# Side chains at the interface of a minibinder and an LCCL domain

A tryptophan on a surface loop, with a second one just two residues along, is the landmark of this site. The target is an LCCL domain-containing protein from Rhodobacterales, and an 89-residue minibinder lays its strands against the target's loops.

Target: MQQTTKSWLATGLCLGVLSIATSGDALASDLPDCPIQFAARGDAEPFSTEPFDCHCTAEARNLRGGYAYGSGPYDGISNICMVALHAGATGKDGGDVHVIPGPGLESYTGTLANGVFSADWEWPSQFGAFDVVPYPGN

Starting binder: MLEIIEKEIKELVEKSGKKVEIQAKIAKDNKHIVFLIRGKRNEETTKYLEELSPEIEKLLEKYENVGSLPTVVPLGEDVVLIVQVEVLN

All structures and effects here come from computation, not from experiment. Edits are always to the binder, and each mutant is built on and compared with the baseline, the best design so far.

## Mutant 1: Ala24Gln + Val73Ile + Pro74Ala

These edits may render the binder less potent than the baseline at binding the target. Ile73 keeps valine's contacts with target Ala40 and Phe127 and adds Ala39, but binder Val80 comes off Phe127. Ala74 loses proline's light touch on target Asp43, while position 24 still grazes target Trp123. Disturbed packing around Phe127 could be responsible, though no edit is isolated.

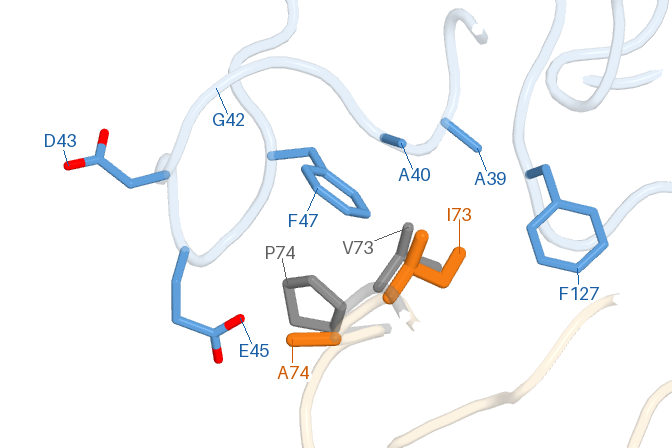
Val73Ile and Pro74Ala near target Ala40, Asp43 and Phe127, with old side chains gray, new ones orange and target residues blue. The close-ups each come from a single predicted structure, whose polar contacts are dashed; the text follows the consensus of the predictions, so the two can differ.

## Mutant 2: Leu75His

With Leu75His in place, the binder is predicted to outperform the baseline. On strand 3, leucine rests against target Pro46, Gln126 and Phe127. Histidine still sits against Pro46 and Phe127 and hydrogen-bonds to the Gln126 backbone, while binder Leu36 also reaches Gln126. A flat ring with polar nitrogens probably suits this partly polar patch. The edit is kept.

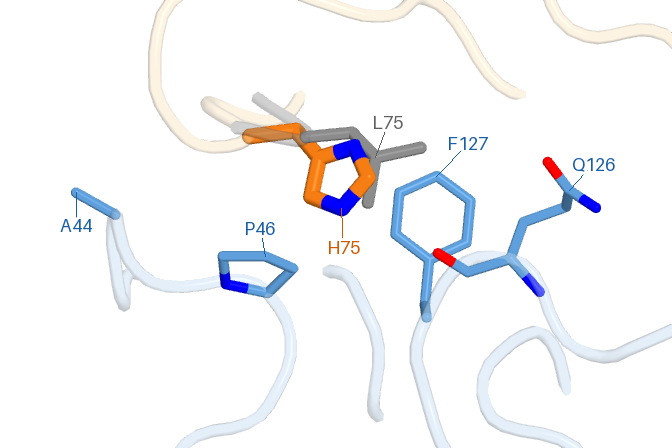
Leu75His beside target Pro46, Gln126 and Phe127.

## Mutant 3: Ala24Ser + Leu88Glu

So here's the deal with this variant: it is predicted to bind better. In a binder loop, Leu88 merely leans on target Arg64, whereas Glu88 forms a salt bridge with it. Ser24, like alanine, hardly reaches target Trp123. Charge pairing is the more visible explanation, but the edits are not tested separately. Both carry forward.

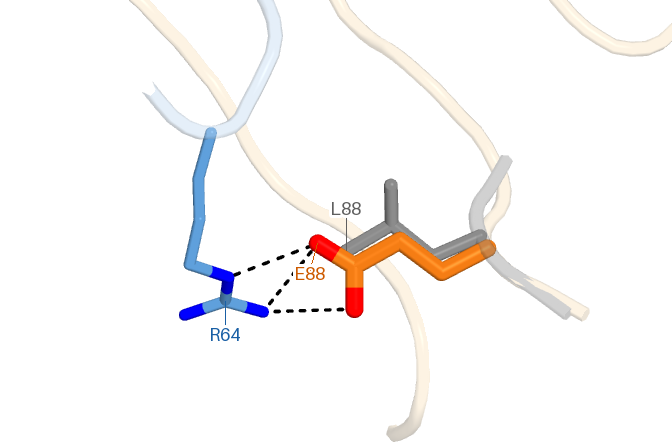
Leu88Glu beside target Arg64.

## Mutant 4: Arg41Ile

As for Arg41Ile, the binder ends up binding far worse in the prediction. This loop arginine forms a salt bridge with target Asp43, and isoleucine finds no lasting partner. Binder Glu86 also loses its packing against target Gly65. The acidic Asp43 appears to want a positive neighbor, so Arg41 stays.

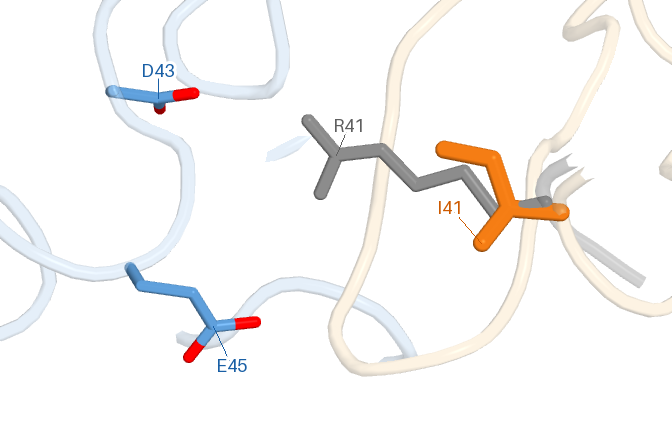
Arg41Ile near target Asp43 and Glu45.

## Mutant 5: Ser24Asp + Ser53Ala + Gln84Ile

This combination is expected to render the binder more potent than the baseline. On strand 4, Gln84 hydrogen-bonds to target Gln37 and the Ile77 backbone, while Ile84 instead nestles against target Gly65 and Tyr67. Asp24 only skims target Trp123, and position 53, on helix 2, stays off the interface.

Binder Lys28 gains a salt bridge to target Asp120, and binder His32 gains packing and a hydrogen bond with target Tyr69. Meanwhile, binder Ala27 and Ile82 leave target Trp121 and Ile77, respectively. Nonpolar packing at 84 may seat the sheet better, but the credit belongs to the set, and all three edits join the baseline.

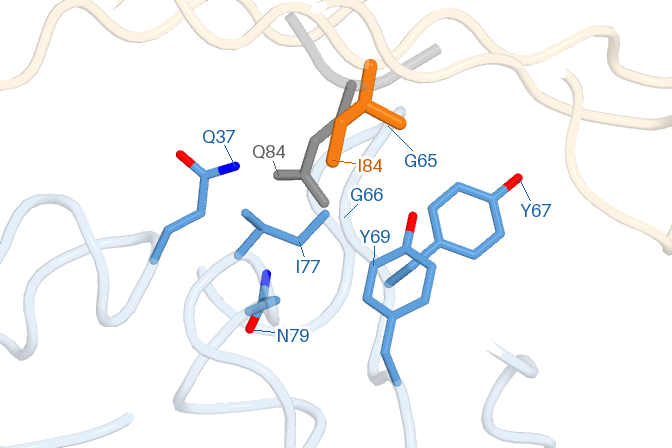
Gln84Ile among target Gln37, Gly65, Tyr67, Tyr69 and Ile77.

## Mutant 6: Glu43Asp + Glu86Val

With these edits in place, the binder is predicted to underperform the baseline by a wide margin. Binder Glu43, on helix 2, has no stable target contact. Glu86, on strand 4, lies along target Arg64, Gly65 and Tyr67, hydrogen-bonding to Tyr67 and the Gly65 backbone. Valine's side chain cannot make such bonds, but the mutant cannot be placed reliably on the target, so its contacts are unknown.

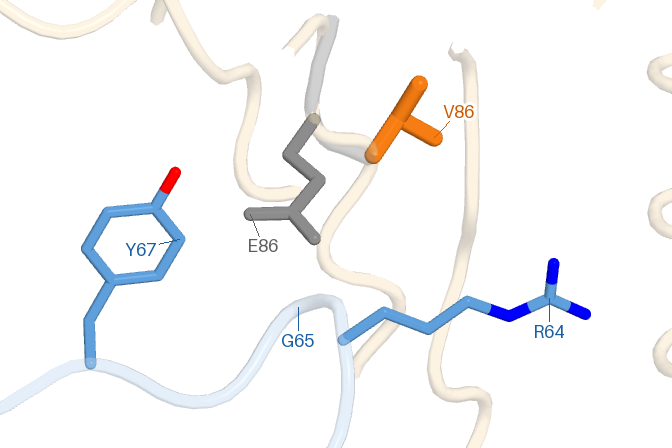
Glu86Val, laid onto the baseline's pose, near target Arg64, Gly65 and Tyr67.

## Mutant 7: Lys25Leu

Here's the deal with Lys25Leu: predicted binding is far worse. On strand 1, both side chains lie against target Trp121 and Trp123, so the direct contacts don't explain the drop. Farther off, binder Lys28 loses packing with target Asp120, as does binder Glu86 with target Gly65. Lysine's charge may suit this aromatic, acidic loop, and it stays.

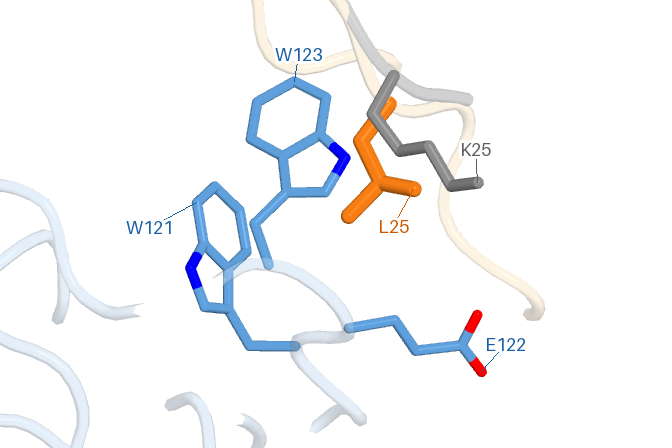
Lys25Leu against target Trp121, Glu122 and Trp123.

## Mutant 8: Gln23Glu + Asp24Ser + Glu86Val

As for this trio, the modelled binder ends up binding far worse. Positions 23 and 24 meet target Trp123 much as before. Val86 keeps only packing with target Gly65, giving up glutamate's hydrogen bonds, and binder Ile84 slips off target Tyr67. That points toward position 86 without clearing the other edits.

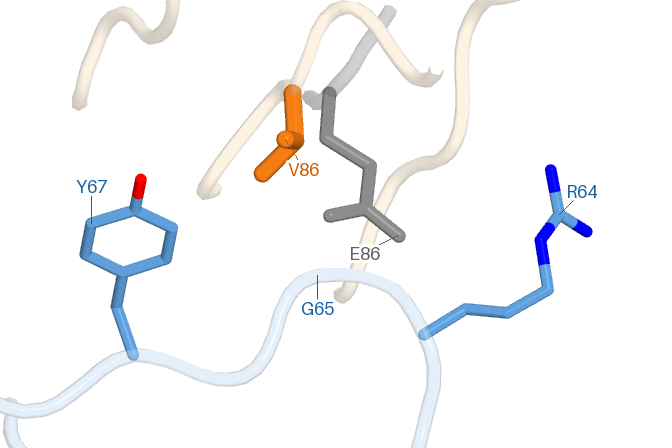
Glu86Val beside target Arg64, Gly65 and Tyr67.

## Mutant 9: Gln23Ser + Val66Ile + Glu86Ile

These edits may render the binder far less potent than the baseline. Beforehand, Gln23 rests on target Trp123, Val66 brushes target Arg64, and Glu86 bonds to target Gly65 and Tyr67. No trustworthy bound arrangement emerges for the mutant. Isoleucine, like valine, lacks hydrogen-bonding atoms in its side chain, which is one plausible cause.

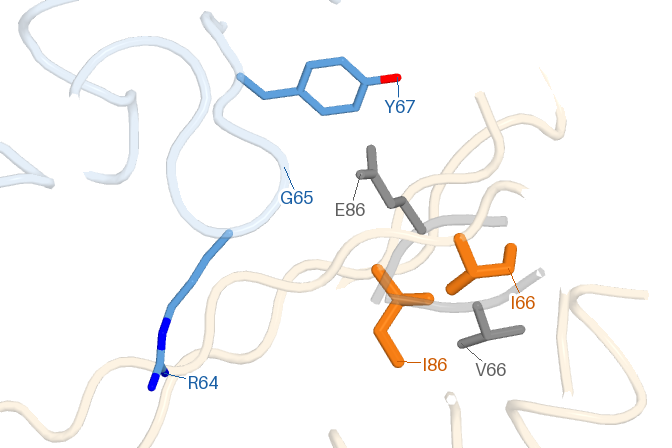
Glu86Ile and Val66Ile with target Arg64, Gly65 and Tyr67.

## Mutant 10: Val66Ile

With Val66Ile alone in place, the binder is predicted to match the baseline. This strand 3 position goes from brushing target Arg64 to making a backbone hydrogen bond with it, and the backbones of binder Gly76 and target Ala44 also bond. The extra methylene seems tolerated, but the new contacts bring no clear gain, so valine stays.

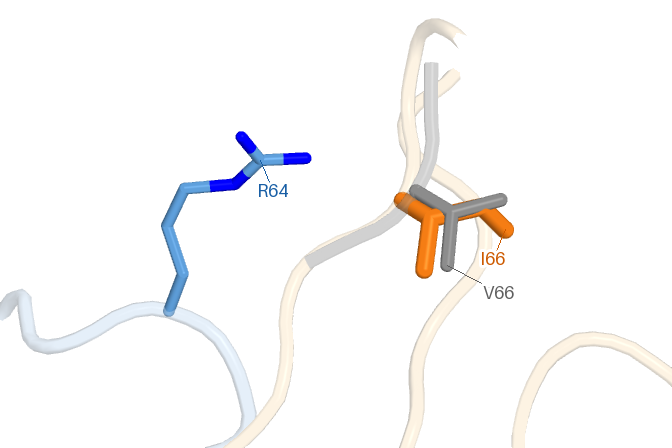
Val66Ile beside target Arg64.

## Mutant 11: Lys15Ala

The deal with Lys15Ala is that it is expected to bind about the same. Neither residue engages the target from helix 1, which probably explains the indifference, although binder His75 picks up a contact with target Phe47. The baseline is unchanged.

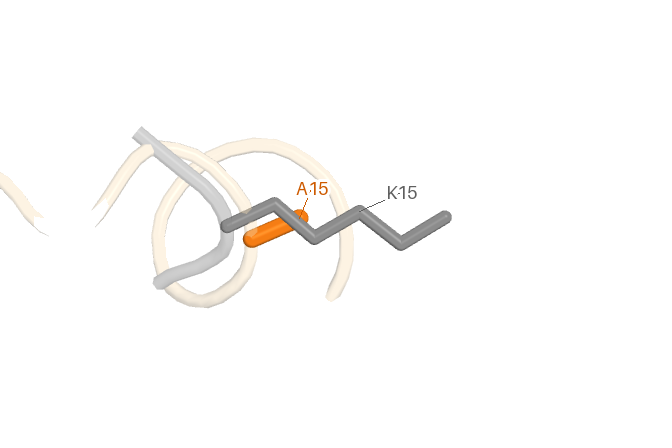
Lys15Ala, with no target residue close enough to draw.

## Mutant 12: Asp24Ser + Glu86Val

As for this pair, computed binding ends up far worse. Position 24 still grazes target Trp123. Val86 touches target Gly65 and Tyr67 but bonds to neither, and it no longer reaches Arg64. Binder Lys28 lets go of target Asp120, and binder Ile84 of target Tyr67. Since an earlier baseline carries Ser24, losing glutamate's reach and hydrogen bonds is the likelier cause.

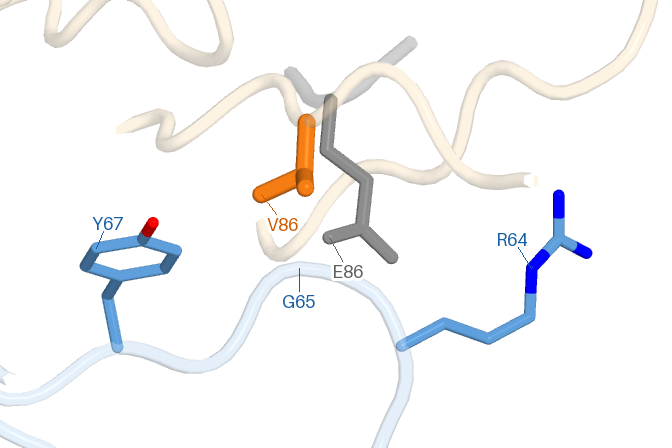
Glu86Val facing target Arg64, Gly65 and Tyr67.

## Mutant 13: Arg38Leu + Thr71Asn + Pro74Lys

Together, these are predicted to render the binder far less potent than the baseline. On strand 2, Leu38 loses arginine's hydrogen bond to target Gln126. On strand 3, Asn71 preserves threonine's bond to target Gln37 and adds contact with Ala40, while Lys74, like proline, only skims the target around Asp43. Binder Glu86 also leaves target Arg64. The missing Gln126 bond may matter, as may losing proline's rigidity.

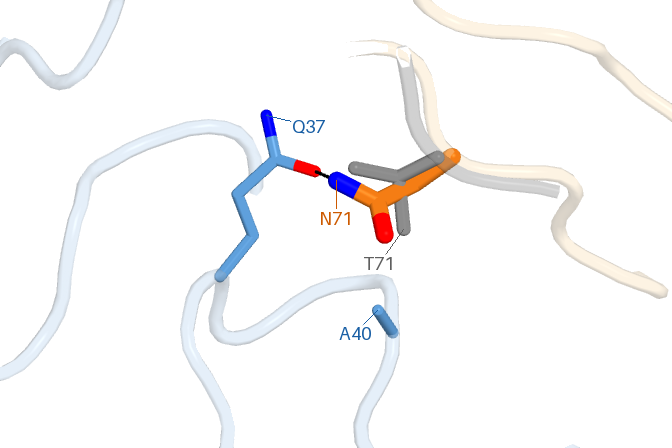
Thr71Asn near target Gln37 and Ala40.

## Mutant 14: Ala27Ser + Val66Ile

With both in place, the modelled binder falls far short of the baseline. Loop residue Ala27 has no persistent target contact, while Ser27 just reaches target Trp121. Position 66 still brushes target Arg64, and binder Lys28 loses packing with target Glu122. Val66Ile alone is neutral, so suspicion falls on Ser27 or the combination, though such small contact changes hardly explain the loss.

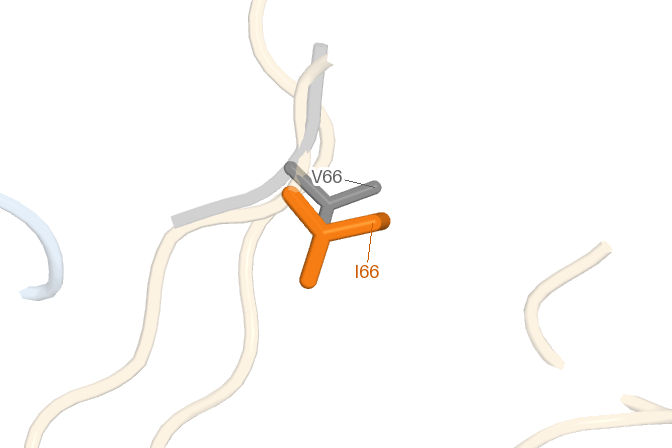
Val66Ile, with no target residue near enough to show.

## Mutant 15: Lys18Arg + Val66Ile + Glu86Val

So here's the deal with this variant: it is predicted to bind far worse. Loop residue Lys18 starts without a steady partner, and Val66 scarcely meets target Arg64. The mutant's placement is too uncertain to read contacts from, but removing Glu86's bonds to target Gly65 and Tyr67 would fit every other replacement there.

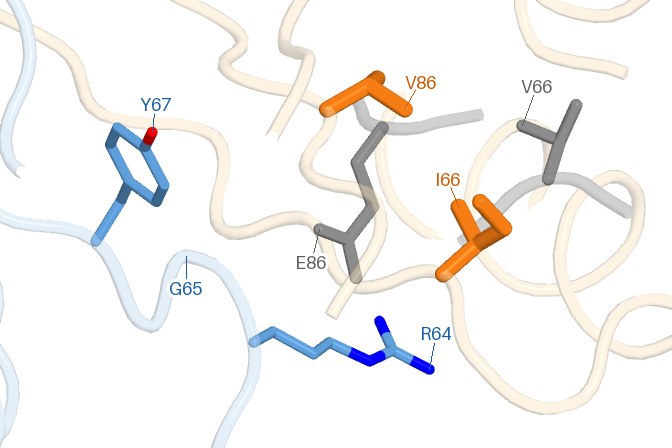
Glu86Val and Val66Ile with target Arg64, Gly65 and Tyr67.

## Mutant 16: Val34Ser

As for Val34Ser, the binder ends up with far worse predicted binding. On strand 2, valine fits against target Ile77 and Trp121. Serine keeps Trp121 and hydrogen-bonds to target Tyr69, but loses Ile77. Binder Lys25, Lys28 and Glu86 each shed some packing too. A new hydrogen bond apparently cannot replace nonpolar bulk here.

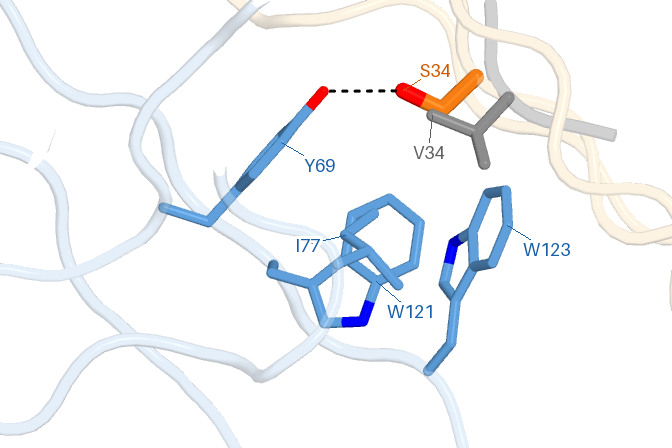
Val34Ser among target Tyr69, Ile77, Trp121 and Trp123.

## What this target wants

The best design is mutant 5, predicted to bind far better than the start. It carries Ala24Asp + Ser53Ala + Leu75His + Gln84Ile + Leu88Glu.

Final binder: MLEIIEKEIKELVEKSGKKVEIQDKIAKDNKHIVFLIRGKRNEETTKYLEELAPEIEKLLEKYENVGSLPTVVPHGEDVVLIVIVEVEN

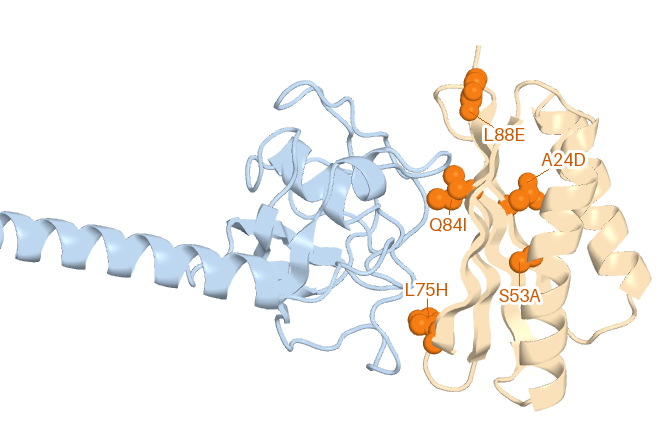
The final complex, with the target pale blue, the binder pale orange and side chains that differ from the start as orange spheres.

The predictions favor a binder with a nonpolar sheet face: Val34 against target Ile77 and Trp121, Leu36 against target Trp123, and Val73, Val80 and Ile82 around target Phe127. Binder Ile84 extends that face to target Gly65 and Tyr67, though its benefit is seen only alongside other edits.

Around that face, they favor specific polar partners. Position 75 suits a histidine that both packs and bonds to the target's Gln126 backbone, and position 86 suits a glutamate bonding to target Gly65 and Tyr67. Positive side chains fit at 25 by the target's tryptophans, at 28 by its Asp120 and Glu122, and at 41 near its Asp43. Binder Glu88 may help near target Arg64, although neither its salt bridge nor Arg41's is among the final model's main contacts.

The predictions argue against serine at 34, against trading Lys25 or Arg41 for a branched hydrophobic residue, and against valine or isoleucine at 86, which are never tested alone but always accompany a large loss.